Side-chain replacements in a nanobody against a Lentzea methyltransferase

The target was a class I SAM-dependent methyltransferase from Lentzea. The site combined a proline-rich stretch of loop and strand, a nonpolar helical patch and several acidic side chains.

Target sequence: MPDSYAGAAEHFDLITKPYWSAIGPALHAILRQAGDGPVVDIGTGTGLGLPTIGEALPAHEIIAIEPSPSLRISLFSRLADHPELAERVTVLPTGVQDAELPPRLGAVVGINMLGHLSPADRAALWSRIAASLAPGAPAVFTLQPPDRPASIPESPFGEAAVGRLRYSASGSAEPSGVDQVTWRVTYRVHDGTNLLSERTMQHQWWTMGEDQLDDELHHAGLRASRRDGLVVAHQQ

Starting nanobody sequence: EVQLVESGGGVVQPGGSLRLSCVASRITLRNSWLAWYRQTPGNQRDWLATIYPGDPTSYADSVKGRFTVSRDNAKNTVYLQMNSLRPEDTALYYCRDQILQYWGQGTLVTVSS

This is the structural model for those sequences.
Amino acid sequence: MPDSYAGAAEHFDLITKPYWSAIGPALHAILRQAGDGPVVDIGTGTGLGLPTIGEALPAHEIIAIEPSPSLRISLFSRLADHPELAERVTVLPTGVQDAELPPRLGAVVGINMLGHLSPADRAALWSRIAASLAPGAPAVFTLQPPDRPASIPESPFGEAAVGRLRYSASGSAEPSGVDQVTWRVTYRVHDGTNLLSERTMQHQWWTMGEDQLDDELHHAGLRASRRDGLVVAHQQ
Amino acid sequence: EVQLVESGGGVVQPGGSLRLSCVASRITLRNSWLAWYRQTPGNQRDWLATIYPGDPTSYADSVKGRFTVSRDNAKNTVYLQMNSLRPEDTALYYCRDQILQYWGQGTLVTVSS
């Protein structure tokens, strides 16, 4: 199975950490509403969100779903640094569409992962959440641009320094099908002005806007609200 | 909390110009994907323009050539310069951070004689 994040592995935490700093407090606050049952983290990545989930929910079992072998290396390194958290995190090396979910969900977290799911896969996910989410429990998601297929000019995604080396990413997108774009993301390492490495990865991405997400959730019997840019779904 | 505050709306005659501003708090606009949308009553918000880090831009066909999005990082502000305004441009105009998914409260633009 190809790992679409293999070229991103050393950059991923460096580039995405500021985003997690921005959303972490809101996610923590929402998760305090969790009910009985495990918390499922869909698309766990390198596990940047797991300390927040674990701190908000100190007694819940956590099921972390991450299909990328490259990202899971960092994920397990992070769990080793948090042994109390590691005791209650189970890592599933599959996509959510292939994972067996528990019959009762205390909460669901899906940060920056919905674009990996086709409309059919999203509909199935919403149905499983609607059937299993504990009363009053939250299912939390984020949307990523674009809302619909569009040409997106190349622009920086971020950069960070480790020692004297600079790690950067940039990307562009083009329409590639109904409700789809193809992202081209280029990861670079520089020593001053000297380019040391460059790798371009492609990602297929299902576009979705806020109204479309609200309609899908409503159709599945869930209601959506917003908190600090996060989409929060509950049983109706 | 992140806040986006639009200003600069008002009443203008057809053919006129107006500049909208969006000031952000608690985020740095330099690295954000900032977009302008507009909404008429009973309709969804329509995307108009986005400015990306490094200052590339994208525009909806309906406003291309008439509207220009720009950014002033020193003021943490994004602008929408609207030229050759038409009565059809009458709407509530919103600023949006597409990465963090925040919306402003909107500023009203009325184009009428």

Every structure and every effect on binding described here was computed, not measured. Numbering is sequential along each chain and follows no antibody scheme.

In the starting model, the binder's CDR1 and CDR2 lay against the target's proline-rich stretch. CDR3 reached from there to target Tyr19 and Asp228, while framework residues formed hydrogen bonds with target Asp147, Glu210 and Asp211.

Trial 1 made the replacement p.Arg30Ser in CDR1, where the arginine had no persistent contact with the target. Probably, going by the prediction, this left the nanobody binding more tightly. The serine made no lasting contact either, so the contacts did not explain the gain. Ser30 was carried forward.

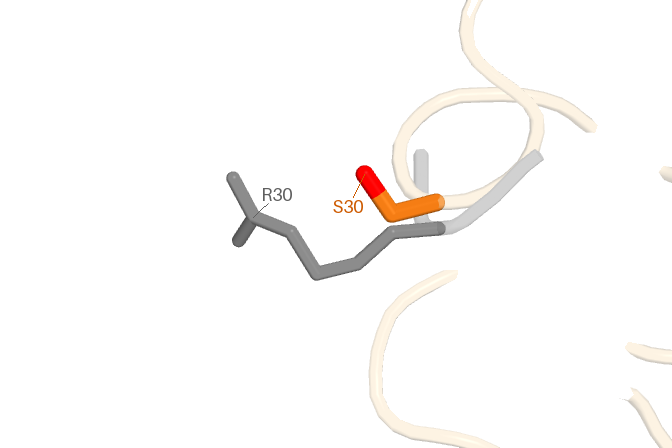
The p.Arg30Ser replacement, with the old side chain gray and the new one orange; target residues, blue in close-ups, are too distant to appear here. These views use one predicted model apiece and draw its polar contacts as dashes; the text counts only contacts that most of the models share.

Trial 2 combined p.Trp33Tyr in CDR1 with p.Tyr52Phe in CDR2. The tryptophan had rested against target Pro145, Ile152 and Trp183, and the tyrosine against target Ile152 and Pro153. The model suggested that the pair left affinity far lower than before. Binder Phe52 kept the same partners, but Tyr33 no longer reached target Ile152. The smaller ring may have filled that nonpolar surface poorly, although the missing hydroxyl at position 52 could also have mattered. Neither replacement was kept.

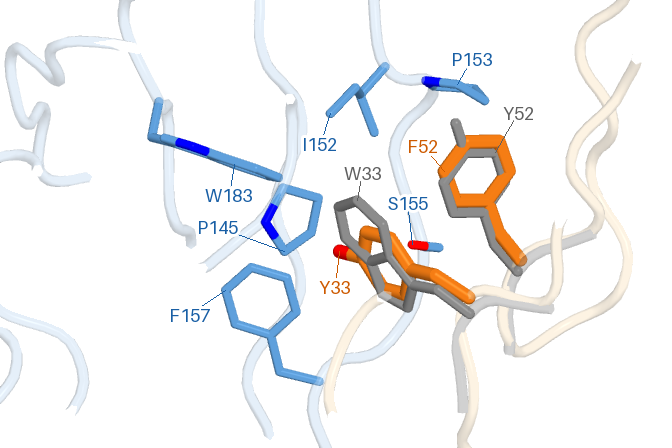
The p.Trp33Tyr and p.Tyr52Phe replacements, with target residues including Pro145, Ile152, Pro153 and Trp183.

Trial 3 paired p.Gly54Asn in CDR2 with p.Ile99Val in CDR3. The glycine had only grazed target Pro156, while the isoleucine lay against target Tyr19 and Pro145. Modelled in complex, the variant was seemingly a much weaker binder, and it was dropped. Binder Asn54 settled against target Pro156, but Val99 lost target Pro145, and framework Gln44 lost its hydrogen bond to target Asp211. Valine was perhaps too short to span helix and loop, though the two effects could not be separated.

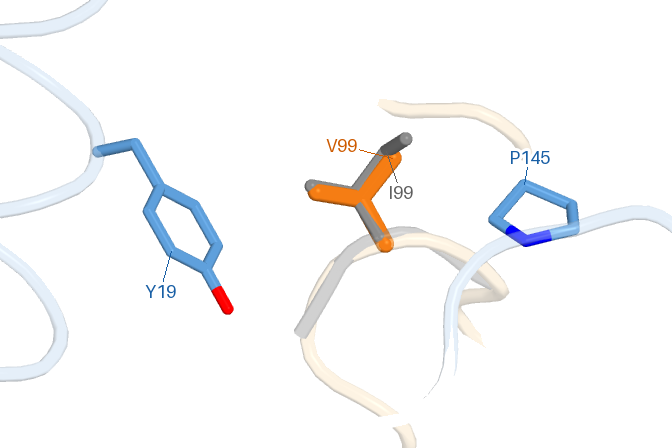
The p.Ile99Val replacement beside target Tyr19 and Pro145.

Trial 4 introduced p.Pro56Phe in CDR2, where the proline sat against target Pro153 and Ser155. The prediction was that this probably loosened binding greatly, so the proline stayed. Phenylalanine kept those partners and added target Pro156, and binder Gln44 packed against target Asp211. The added contacts did not account for the loss; proline's restraint on the backbone may have been worth more.

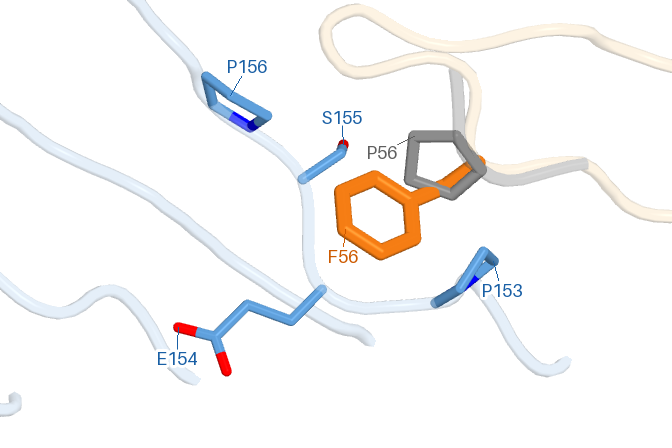
The p.Pro56Phe replacement with target Pro153, Glu154, Ser155 and Pro156.

Trial 5 made p.Pro56Lys, again removing the ring that met target Pro153 and Ser155. The model put affinity below that of the best design so far, and the lysine was not kept. It lay along target Pro153 and Glu154 and hydrogen-bonded to the latter's backbone, while binder Gln44 again packed against target Asp211. These gains apparently did not make up for a more flexible loop.

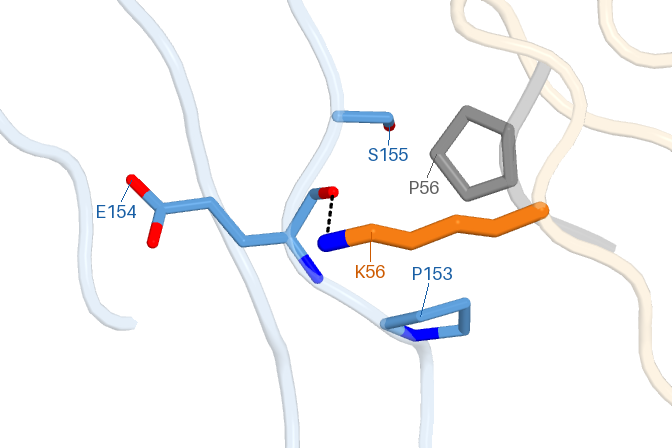
The p.Pro56Lys replacement with target Pro153, Glu154 and Ser155.

Trial 6 made p.Arg96Ser in CDR3, where the arginine formed a salt bridge with target Asp147. The modelled variant appeared to be a far weaker binder and was discarded. It could not be placed reliably on the target, so there were no new contacts to read. Serine has neither arginine's charge nor its reach, which suggested that the salt bridge anchored the complex.

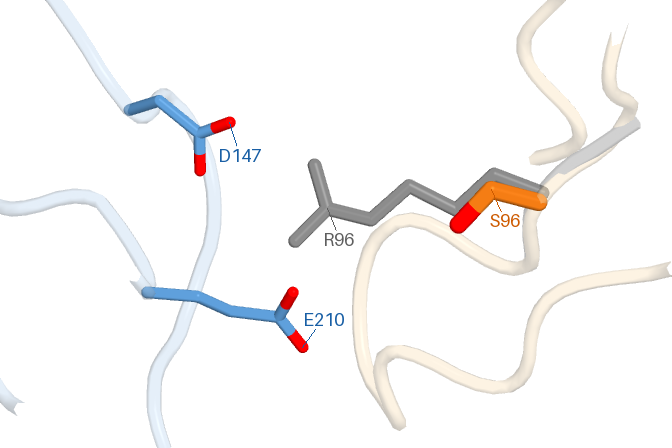
The p.Arg96Ser variant laid onto the earlier design's pose, with target Asp147 and Glu210.

Trial 7 introduced p.Leu100Glu in CDR3, where the leucine leaned on target Tyr19. As computed, this probably left the nanobody binding much less tightly, and it was rejected. Glutamate merely brushed target Ala22 and Gly229. Binder Ile99 also came away from target Tyr19, and binder Gln44 lost its hydrogen bond to target Asp211. A carboxylate is costly to strip of water, and presumably suited this nonpolar patch badly.

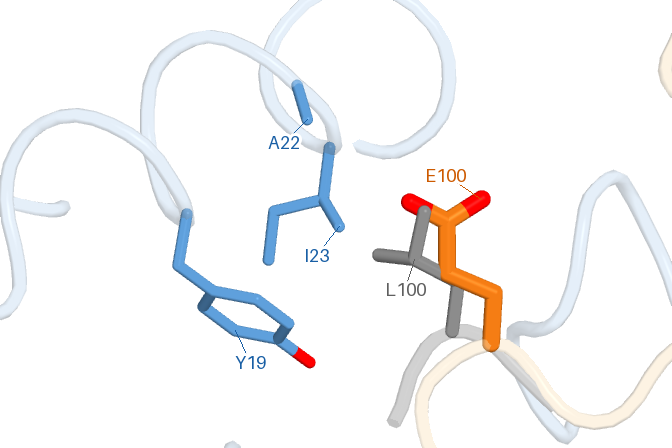
The p.Leu100Glu replacement beside target Tyr19, Ala22 and Ile23.

Trial 8 changed the same leucine, next to target Tyr19, with p.Leu100Phe. The model suggested that affinity ended up lower than before, so leucine remained. The ring nevertheless spread across target Tyr19, Ala22 and Ile23. Staying nonpolar likely limited the damage, but a bulky, flat side chain may have fitted the helix less comfortably than a branched one.

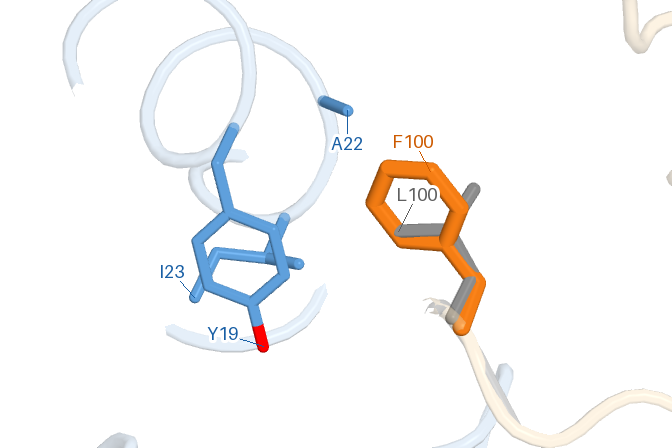
The p.Leu100Phe replacement beside target Tyr19, Ala22 and Ile23.

Trial 9 made p.Gln98Met in CDR3, where the glutamine lay against target Pro145. Modelled with the target, this variant was seemingly a stronger binder. Methionine kept that partner, and binder Pro53 gained contact with target Ser155. A nonpolar chain of similar length plausibly matched the proline ring better than an amide did. Met98 joined Ser30 in the best design so far.

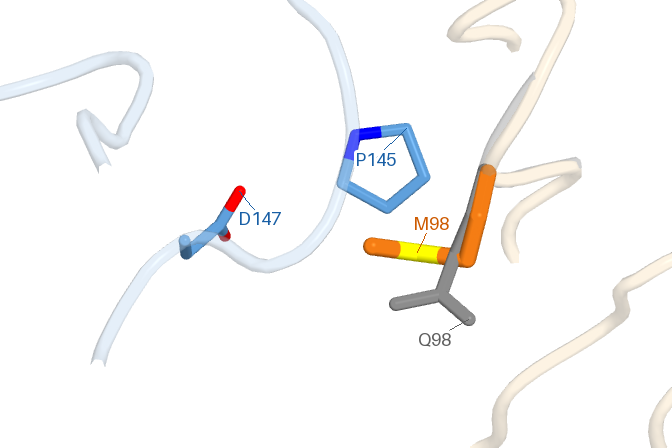
The p.Gln98Met replacement with target Pro145 and Asp147.

Trial 10 applied p.Pro56Met to that design, in which the binder's proline rested on target Pro153. Binding was predicted to be much looser, and the replacement was dropped. Methionine touched the same residue, so the contacts offered no explanation, though a role for proline in shaping CDR2 would again fit.

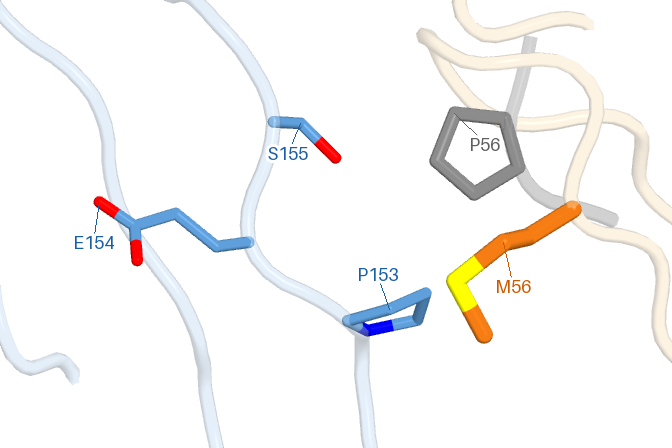
The p.Pro56Met replacement with target Pro153, Glu154 and Ser155.

Trial 11 made p.Leu100Lys, exchanging the leucine that met target Tyr19. According to the model, this left affinity far lower, and it was not retained. Lysine only skimmed target Ala22 and Gly229, and binder Gln101 stopped packing against target Leu143 and Gly229. With both signs of charge faring badly here, the likely problem was the loss of a nonpolar partner for the helix.

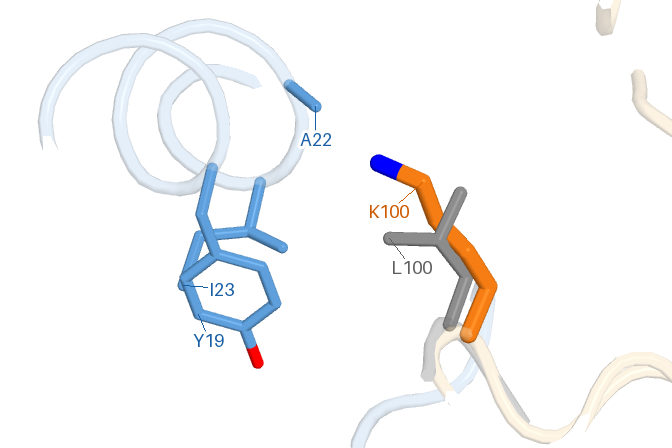
The p.Leu100Lys replacement beside target Tyr19, Ala22 and Ile23.

Trial 12 combined p.Tyr52Pro with p.Arg96His. The CDR2 tyrosine had covered target Ile152 and Pro153, and the CDR3 arginine had paired with target Asp147. As modelled, the variant seemed a much weaker binder, and it was set aside. No trustworthy arrangement of the complex emerged. Histidine, short and mostly neutral, would struggle to preserve the salt bridge, while proline removed an aromatic surface and may have distorted CDR2. Either could have been responsible.

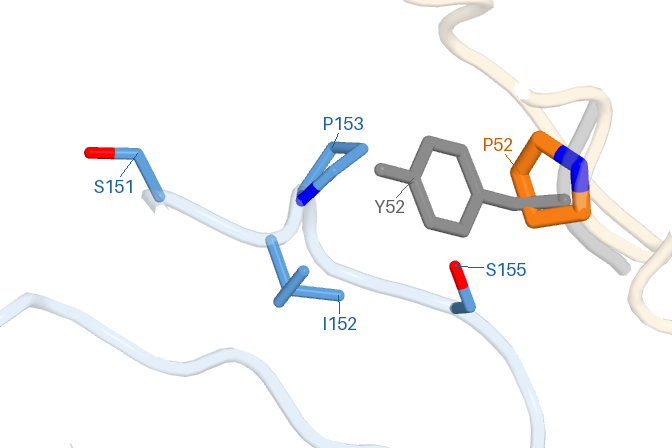
The p.Tyr52Pro replacement, with the variant laid onto the earlier design's pose, near target Ser151, Ile152, Pro153 and Ser155.

Trial 13 introduced p.Pro56Thr at the CDR2 contact with target Pro153. Probably, on the computed evidence, this left binding less tight, and proline was retained. Threonine held that contact. Binder Tyr52 took over target Ser155 from binder Pro53, and binder Leu100 gained target Ala22. These shifts gave no clear cause, but losing proline's rigidity fitted every replacement tried here.

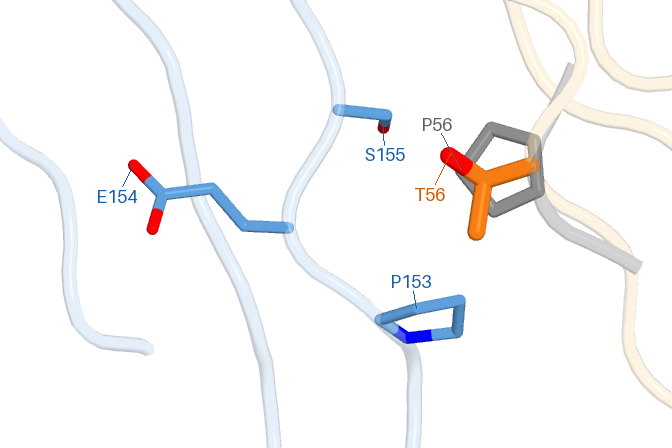
The p.Pro56Thr replacement with target Pro153, Glu154 and Ser155.

Trial 14 paired p.Leu34Asn in CDR1 with p.Gly54Ala in CDR2. The leucine had no consistent target contact, and the glycine scarcely reached target Pro156. The model suggested that affinity was higher than before, and both were kept. Binder Asn34 made no steady contact, while Ala54 packed against target Pro156. Binder Pro56 replaced Pro53 against target Ser155, binder Leu100 gained target Ala22, and binder Gln101 lost its packing against target Leu143. The added methyl may have filled a small gap or steadied the loop, but neither replacement was tested alone.

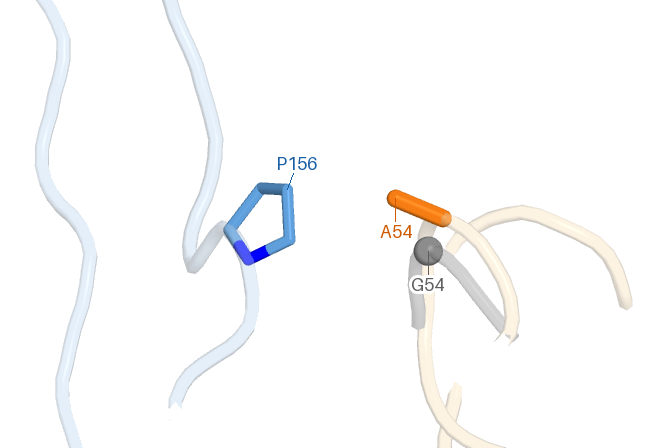
The p.Gly54Ala replacement beside target Pro156.

The best design overall carried p.Arg30Ser, p.Leu34Asn, p.Gly54Ala and p.Gln98Met. It was predicted to bind far better than the starting nanobody, with a confidently modelled interface.

Final sequence: EVQLVESGGGVVQPGGSLRLSCVASRITLSNSWNAWYRQTPGNQRDWLATIYPADPTSYADSVKGRFTVSRDNAKNTVYLQMNSLRPEDTALYYCRDMILQYWGQGTLVTVSS

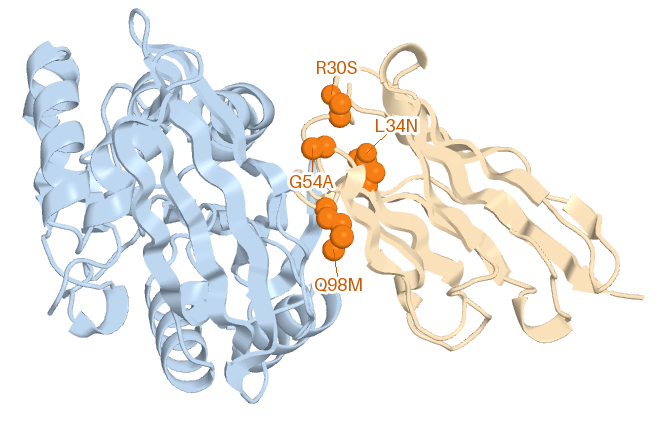
The whole final complex, with the target pale blue, the binder pale orange and side chains that differ from the start as orange spheres.

For this target, the predictions favored a salt bridge from binder Arg96 to target Asp147, flanked by well-fitted nonpolar side chains. In CDR3, that meant Met98, Ile99 and Leu100 across target Pro145, Tyr19 and Ala22. Along the proline-rich stretch, it meant the binder's aromatic Trp33 and Tyr52, small Ala54 and rigid Pro56. The evidence for binder positions 33, 52, 54 and 99 came only from paired replacements. Polar contacts, never tested directly, completed the interface: binder Gln101 and Tyr102 bonded to the target backbone at Leu143 and Asp228, and framework Arg45 and Trp103 engaged target Glu210.

The predictions argued against removing binder Arg96, replacing Pro56, or putting a charge or a larger ring at position 100. Touching more of the target was not enough; they favored side chains whose size and polarity matched the surface in front of them.